Client: How can an antibody grip a surface that mixes exposed hydrophobic side chains with charges of both signs? That is the problem posed by this site on a WGR domain-containing protein from Allochromatium humboldtianum.

The target sequence is: MFRWIHPTKRRYYIASPIQDLFGDWALVVCWGGLDSHLGGTRTVWAASVSEIERQIAAISRRRQRHGYVEAPARPLS

The starting antibody Fv is: VH: QVQLVQSGAELKKPGSSVKVSCKASGYTFTSYDMNWVKQAPGQGLEWIGRIFPLSGSTHYNQDFKDKATLTVDKSTNTAYMELSSLRSEDTAVYYCARDTGSRRFDWGQGTLVTVSS VL: DIQMTQSPSTLSASVGDRVTITCKASENIYNELSWYQQKPGKAPKLLIYGASSLQTGVPSRFSGSGSGTDFTLTISSLQPDDFATYYCGQSFIYPLTFGQGTKVEVK

A model of the two together, with the target as the first chain:
């Protein structure tokens, strides 16, 4: 699980790889404000672990371009 | 049950390097961050960095970015930390610690690295 | 970087005493604080996570409280097994940082 925090805007972005009961990969993505219950989630299906790795790398580059920094992962539940 | 078994104690000369291993079992190795922590004799805890085994992505404490290199071998469920250009202040116990995703760490037993001339 | 400051650095106590250790973060870390116990020659052991959640197998005499920047570990009635060094650690943002430790020793 990965987390990015925007320290000034006080927002978070989380990406969590999961594998379902059939062995298929997905990336669960969550976002929102640190001081708010507002946010969103979506699930992005992946054909392989390599695709999960590429999606995480792309998310990381985009979040860092937008002023987010990497942070220790926090459980989604 | 989760186990993190680290390699044995090392006695090293200044200027050399050391590679400490941390073999994981009892969980899906690729799903959780592996952290490394330094504890010098009689001192507190210093975070060195973490690695996510699925992607190999790392994040280092700035104080250690020129000292430590974190890697994994997914085929053996083993994490590694290499310390370069060893000096006497690198003498410490080094721990690997898995982040469980429930905001708790499971710790390895520690590896004493002693640097002396 | 978020600095974690523990008080006191050393605490002398007797069995049965109520022990209170504090930890202050230099910035808001919400509830993303853990407490660890360490005995000589052993790895740290997690006691409290999420500021106030008791780790499985930890005696109920241990409790954690606080949020934001000010946190407290309490041992309601100190036992012989509780003489150790205690650390707080934040996991809100990198780098992970720890308090300097509090040694609880026999009075």
């Amino acid at each position: 699980m990965f987390r990015w925090i925007h320290p000034t805007k006080r927002r978070y972005y989380i990406a969590s790889p999961i594998q379902d009961l059939f062995g298929d990969w997905a990336l669960v993505v969550c976002w929102g404000g640190l001081d708010s219950h507002l946010g969103g989630t979506r699930t992005v299906w992946a054909a392989s672990v390599s695709e999960i790795e590429r999606q995480i790398a792309a998310i990381s580059r985009r979040r860092q371009r937008h002023g987010y920094v990497e942070a220790p992962a926090r459980p989604l539940s | 049950q989760v186990q993190l078994v680290q390699s044995g104690a090392e006695l090293k000369k200044p200027g050399s390097s050391v590679k400490v291993s941390c073999k994981a079992s009892g969980y899906t190795f690729t799903s959780y961050d592996m952290n490394w922590v330094k504890q010098a004799p009689g001192q507190g805890l210093e975070w060195i960095g973490r690695i996510f085994p699925l992607s190999g992505s790392t994040h280092y404490n700035q104080d250690f970015k020129d000292k430590a290199t974190l890697t994994v071998d997914k085929s053996t469920n083993t994490a590694y930390m290499e310390l370069s250009s060893l000096r006497s202040e690198d003498t410490a116990v080094y721990y690997c610690a898995r982040d469980t995703g429930s905001r708790r760490f499971d710790w390895g037993q520690g590896t004493l690295v002693t640097v002396s001339s | 970087d978020i600095q974690m400051t523990q008080s006191p650095s050393t605490l002398s106590a007797s069995v049965g005493d109520r022990v209170t250790i504090t930890c202050k973060a230099s910035e808001n870390i919400y509830n993303e604080l853990s407490w660890y116990q360490q005995k000589p020659g052993k790895a740290p052991k997690l006691l409290i996570y999420g500021a106030s959640s008791l780790q499985t197998g930890v005696p109920s005499r241990f409790s954690g409280s606080g949020s934001g920047t000010d946190f407290t570990l309490t041992i309601s009635s100190l036992q012989p097994d509780d003489f150790a060094t205690y650390y707080c650690g934040q996991s809100f943002i990198y780098p992970l940082t720890f308090g300097q430790g509090t040694k609880v020793e026999v009075k």

Consultant: It has to cover the greasy patches while giving nearby charges suitable partners. Every structure and outcome I describe is computed, not measured. Numbering runs sequentially along each chain, without an antibody scheme. Each candidate is compared with the parent sequence, the best design so far.

Client: What's the binding outcome of light-chain E32L?

Consultant: A predicted reduction. This CDR-L1 glutamate forms salt bridges with target R3 and R74. Leucine cannot pair with either, which probably explains why the candidate has no reliable pose.

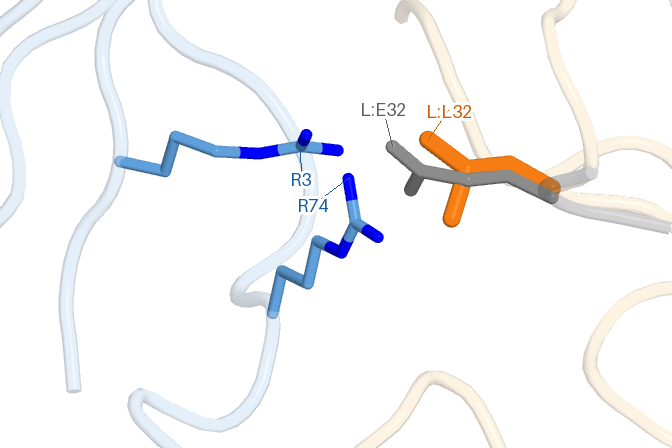
Light-chain E32L overlaid on the parent pose near target R3 and R74, with the old side chain gray, the new one orange and target residues blue. Only one of the repeated predictions is pictured each time, with dashes for its possible hydrogen bonds; the text goes by what most predictions agree on, which may be fewer bonds.

Client: Does light-chain E32K weaken the hold on the target?

Consultant: Yes, the predicted hold is reduced, and the binder's placement is uncertain. Lysine presumably turns attraction to those arginines into repulsion.

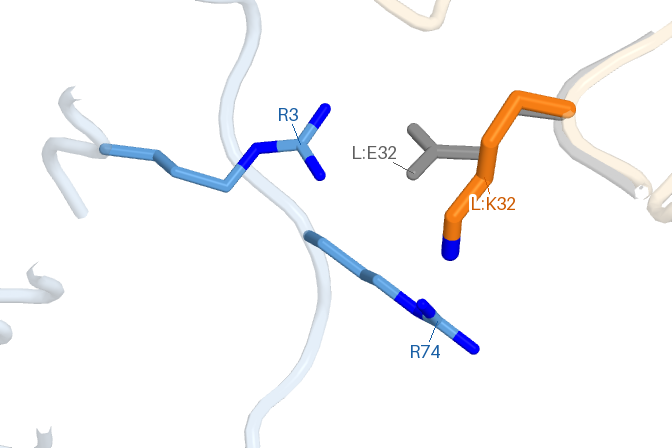
Light-chain E32K overlaid on the parent pose near target R3 and R74.

Client: What would you anticipate from light-chain Y94E?

Consultant: A decline in predicted binding. The CDR-L3 tyrosine lies against target E70, A71 and P72. The candidate finds no convincing pose, plausibly because glutamate removes the ring and brings a negative charge close to E70.

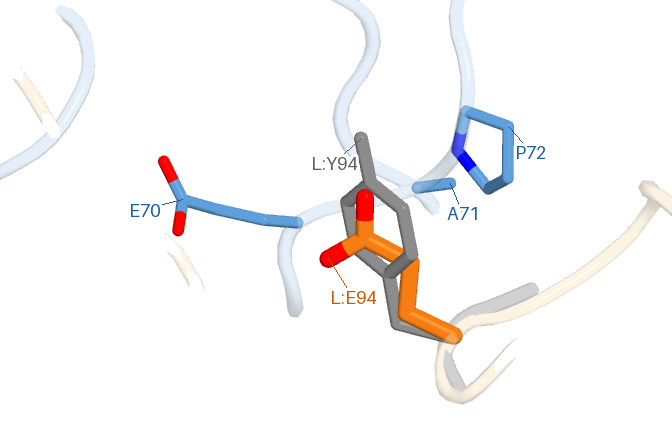
Light-chain Y94E overlaid on the parent pose near target E70, A71 and P72.

Client: What's the outcome of light-chain I93D?

Consultant: Weaker predicted binding, without a dependable pose. This CDR-L3 isoleucine makes hydrophobic contact with target V69. Aspartate is likely a poor substitute, since its charge prefers water to a valine.

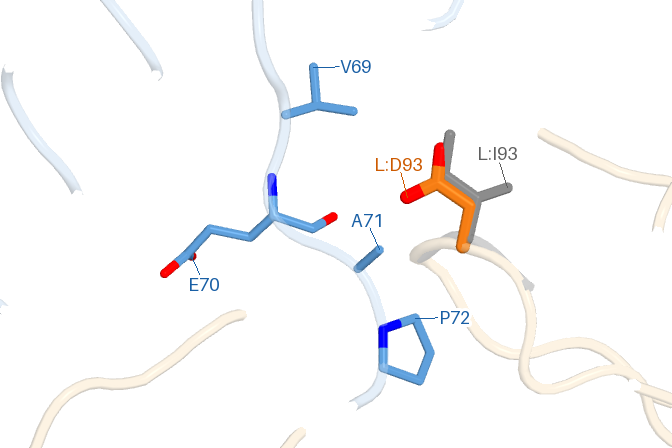
Light-chain I93D overlaid on the parent pose near target V69, E70, A71 and P72.

Client: Does light-chain F92L loosen the hold?

Consultant: Yes, in this parent sequence the predicted hold is reduced. The CDR-L3 phenylalanine rests on target I5 and L34, with a backbone hydrogen bond to R3. Leucine is also hydrophobic, and with no trustworthy pose to inspect, the cause is unclear.

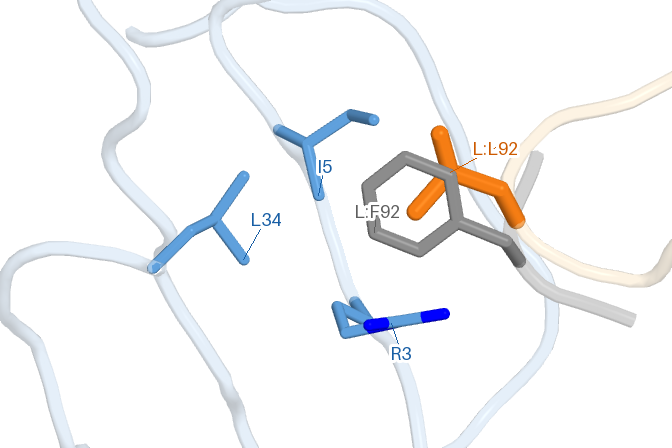
Light-chain F92L with target R3, I5 and L34.

Client: What would you expect from heavy-chain L54F?

Consultant: Essentially no change in predicted binding. In CDR-H2, leucine touches target P17 and V49, and phenylalanine extends that to W25 and I52. However, heavy-chain F52 loses contact with P17, which may offset the gain. The parent sequence stays.

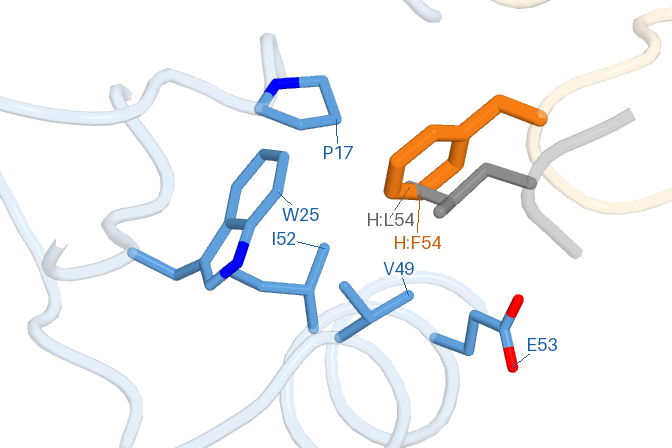
Heavy-chain L54F with target P17, W25, V49, I52 and E53.

Client: What's the binding outcome of light-chain E32R?

Consultant: A predicted reduction, with no settled pose. The salt bridges give way to an arginine facing target R3 and R74. Since leucine and lysine also fare worse, the negative charge seems to be what matters.

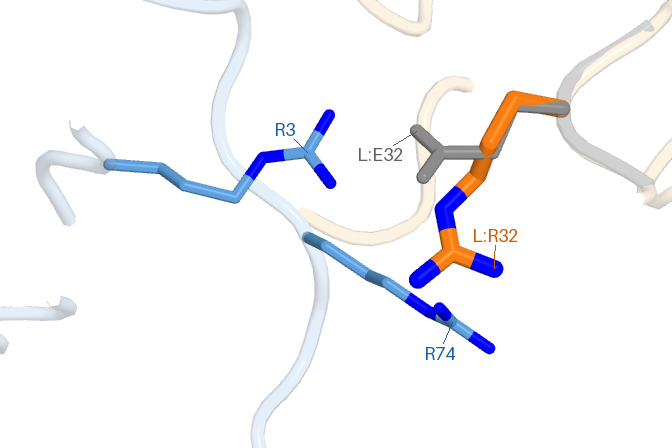
Light-chain E32R overlaid on the parent pose near target R3 and R74.

Client: Does light-chain N28Y reduce the hold?

Consultant: No, the predicted hold is about the same. Asparagine and tyrosine alike only graze target R10 from CDR-L1. Elsewhere, heavy-chain R50 loses its salt bridge with target E70, at no evident cost.

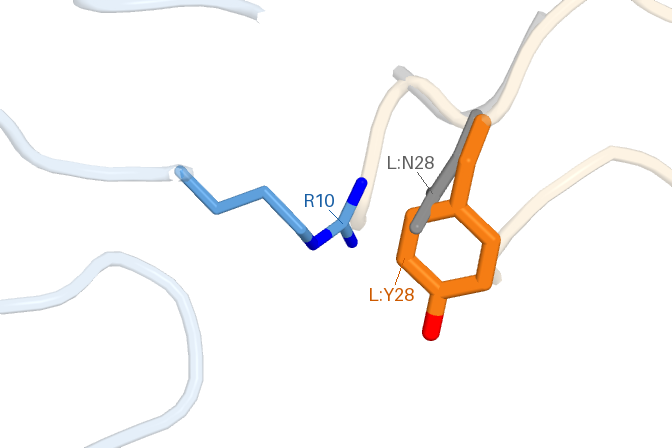
Light-chain N28Y with target R10.

Client: What would you anticipate from light-chain Y30R?

Consultant: A predicted decline. This CDR-L1 tyrosine hydrogen-bonds to target R10 and D35 and leans against R10 and L34. Arginine might pair with D35, but it sacrifices the ring and puts like charge near R10, which may be why no clear pose emerges.

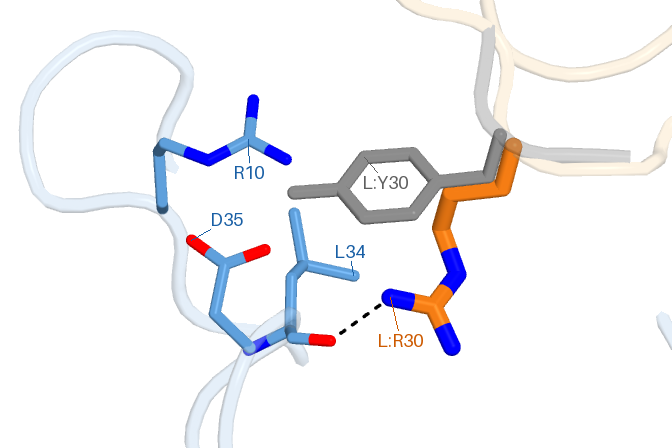
Light-chain Y30R overlaid on the parent pose near target R10, L34 and D35.

Client: What's the outcome of heavy-chain S102A?

Consultant: No meaningful shift in computed binding. This CDR-H3 position just brushes target P75 with either side chain, so the serine hydroxyl appears dispensable.

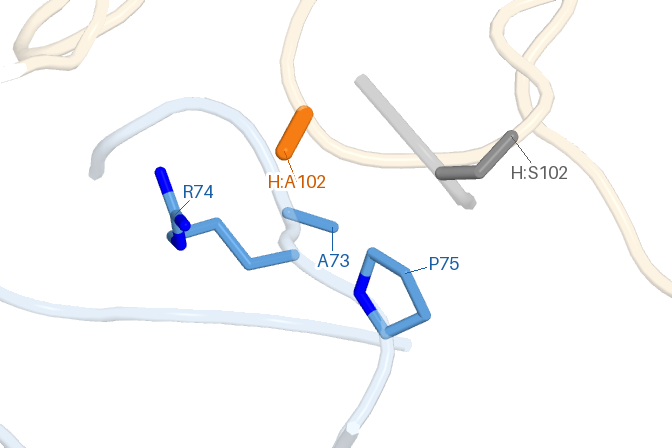
Heavy-chain S102A near target A73, R74 and P75, with the old binder overlaid on the new pose.

Client: Does light-chain N28L weaken the hold?

Consultant: No, the modelled hold is essentially unaffected. Like asparagine, leucine scarcely reaches target R10, so it probably buries little surface.

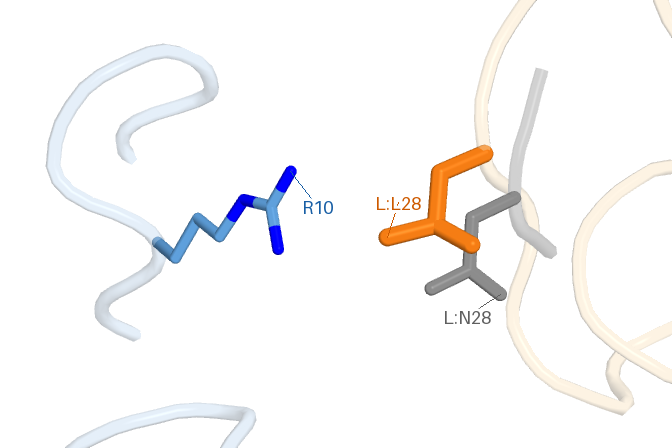
Light-chain N28L with target R10.

Client: What would you expect from light-chain N28D?

Consultant: Essentially no change in predicted binding, although the glancing contact becomes a salt bridge with target R10. At the edge of an interface, water competes for both charges, so the pair may be worth little. None of the swaps so far is carried forward.

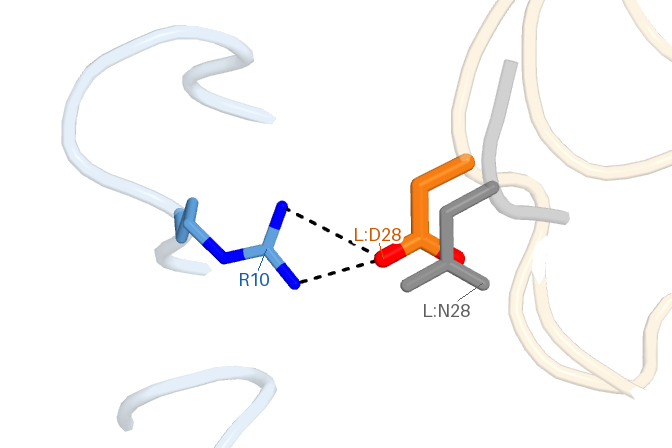
Light-chain N28D with target R10.

Client: What's the binding outcome of heavy-chain L54I?

Consultant: No meaningful predicted shift. Isoleucine trades leucine's contacts with target P17 and V49 for W25. This patch seems to accept several hydrophobic shapes, and the parent sequence stands.

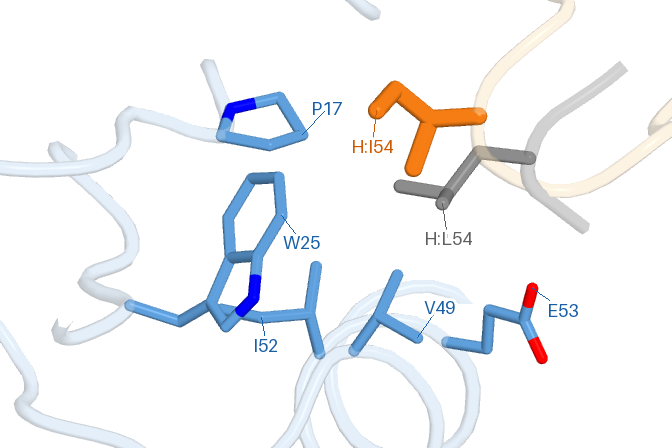
Heavy-chain L54I with target P17, W25, V49, I52 and E53.

Client: Does light-chain Y94H reduce the hold?

Consultant: No, the predicted hold becomes firmer, and this candidate becomes the parent sequence. Histidine keeps tyrosine's packing against target E70, A71 and P72, and adds hydrogen bonding to E70, including a backbone-to-backbone bond. A compact ring that can donate a hydrogen bond plausibly suits this acidic neighbor.

The surroundings shift too. Light-chain I93 gains contact with target I5, while light-chain L96 leaves P72. Target R3 loses its salt bridge with light-chain E32 and its backbone hydrogen bond with light-chain S91.

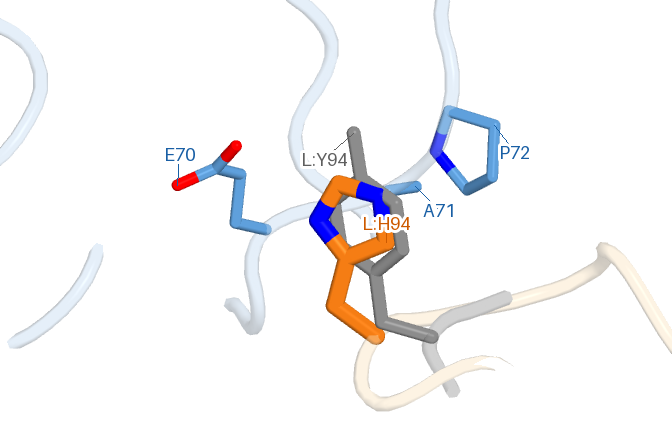
Light-chain Y94H with target E70, A71 and P72.

Client: With that in place, what would you anticipate from light-chain F92L?

Consultant: A large predicted improvement, so Y94H/F92L becomes the parent sequence. Leucine keeps phenylalanine's contact with target I5 but gives up L34. Heavy-chain R50 gains a hydrogen bond to the backbone of target M1, heavy-chain F52 settles against M1, and heavy-chain L54 moves from V49 to I18. Heavy-chain S55 leaves target E53, and light-chain Y30 loses its hydrogen bond to R10.

The local contacts alone don't explain the gain, but the smaller side chain may let the whole antibody reseat. The same swap is unfavorable beside Y94, so its predicted benefit depends on H94.

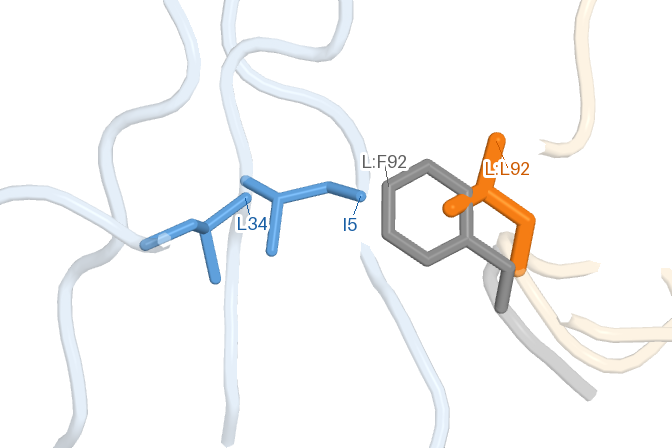
Light-chain F92L with target I5 and L34.

Client: What's the binding outcome of heavy-chain F52W?

Consultant: A predicted reduction, so the swap is dropped. In CDR-H2, tryptophan keeps phenylalanine's contacts with target M1 and P17 and adds F2. But heavy-chain R50 loses its bond to the M1 backbone, and heavy-chain L54 loses I18. The bulkier ring may push its neighbors out of place.

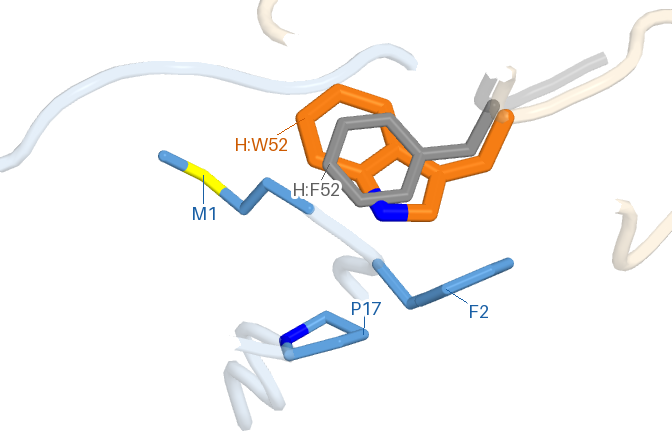
Heavy-chain F52W with target M1, F2 and P17.

Client: Does heavy-chain D99E loosen the hold?

Consultant: Yes, the predicted hold is reduced. This CDR-H3 aspartate only skims target P72, A73 and R74. The longer glutamate presses against P72 without forming a salt bridge to R74. It may be burying an unpaired charge, though the contacts don't settle that.

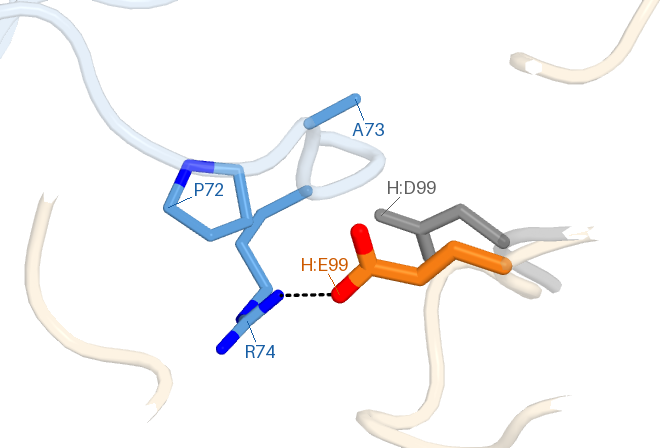
Heavy-chain D99E with target P72, A73 and R74.

Client: Which design comes out best overall?

Consultant: The one carrying light-chain Y94H/F92L. Its predicted binding is far better than the starting design's, with moderate confidence in the modelled interface.

Its sequence is: VH: QVQLVQSGAELKKPGSSVKVSCKASGYTFTSYDMNWVKQAPGQGLEWIGRIFPLSGSTHYNQDFKDKATLTVDKSTNTAYMELSSLRSEDTAVYYCARDTGSRRFDWGQGTLVTVSS VL: DIQMTQSPSTLSASVGDRVTITCKASENIYNELSWYQQKPGKAPKLLIYGASSLQTGVPSRFSGSGSGTDFTLTISSLQPDDFATYYCGQSLIHPLTFGQGTKVEVK

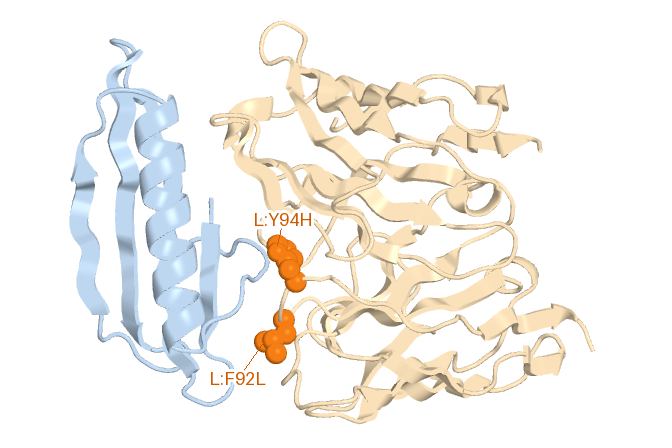
The final complex, with the target pale blue, the binder pale orange and side chains that differ from the start as orange spheres.

Client: So what does this target want from a binder?

Consultant: The predictions favor a hydrophobic CDR-L3 segment ending in a polar ring. Light-chain L92 and I93 cover target I5, I93 also meets V69, and H94 lies along E70 to P72 while hydrogen-bonding to E70. Leucine at 92 is favored only alongside that histidine. In CDR-L1, they favor acidic E32 opposite target R74 and aromatic Y30 against R10.

On the heavy chain, the modelled interface has F52 on target M1 and P17, a hydrophobic residue at 54 near I18 and W25, and R50 and H59 hydrogen-bonding to the M1 backbone and E70, respectively. Light-chain 28 and heavy-chain 102 appear to offer little leverage.

The predictions argue against losing the acid at light-chain 32, placing arginine at light-chain 30 or acids at light-chain 93 and 94, and enlarging heavy-chain 52 or 99, where an added contact comes with a poorer overall fit.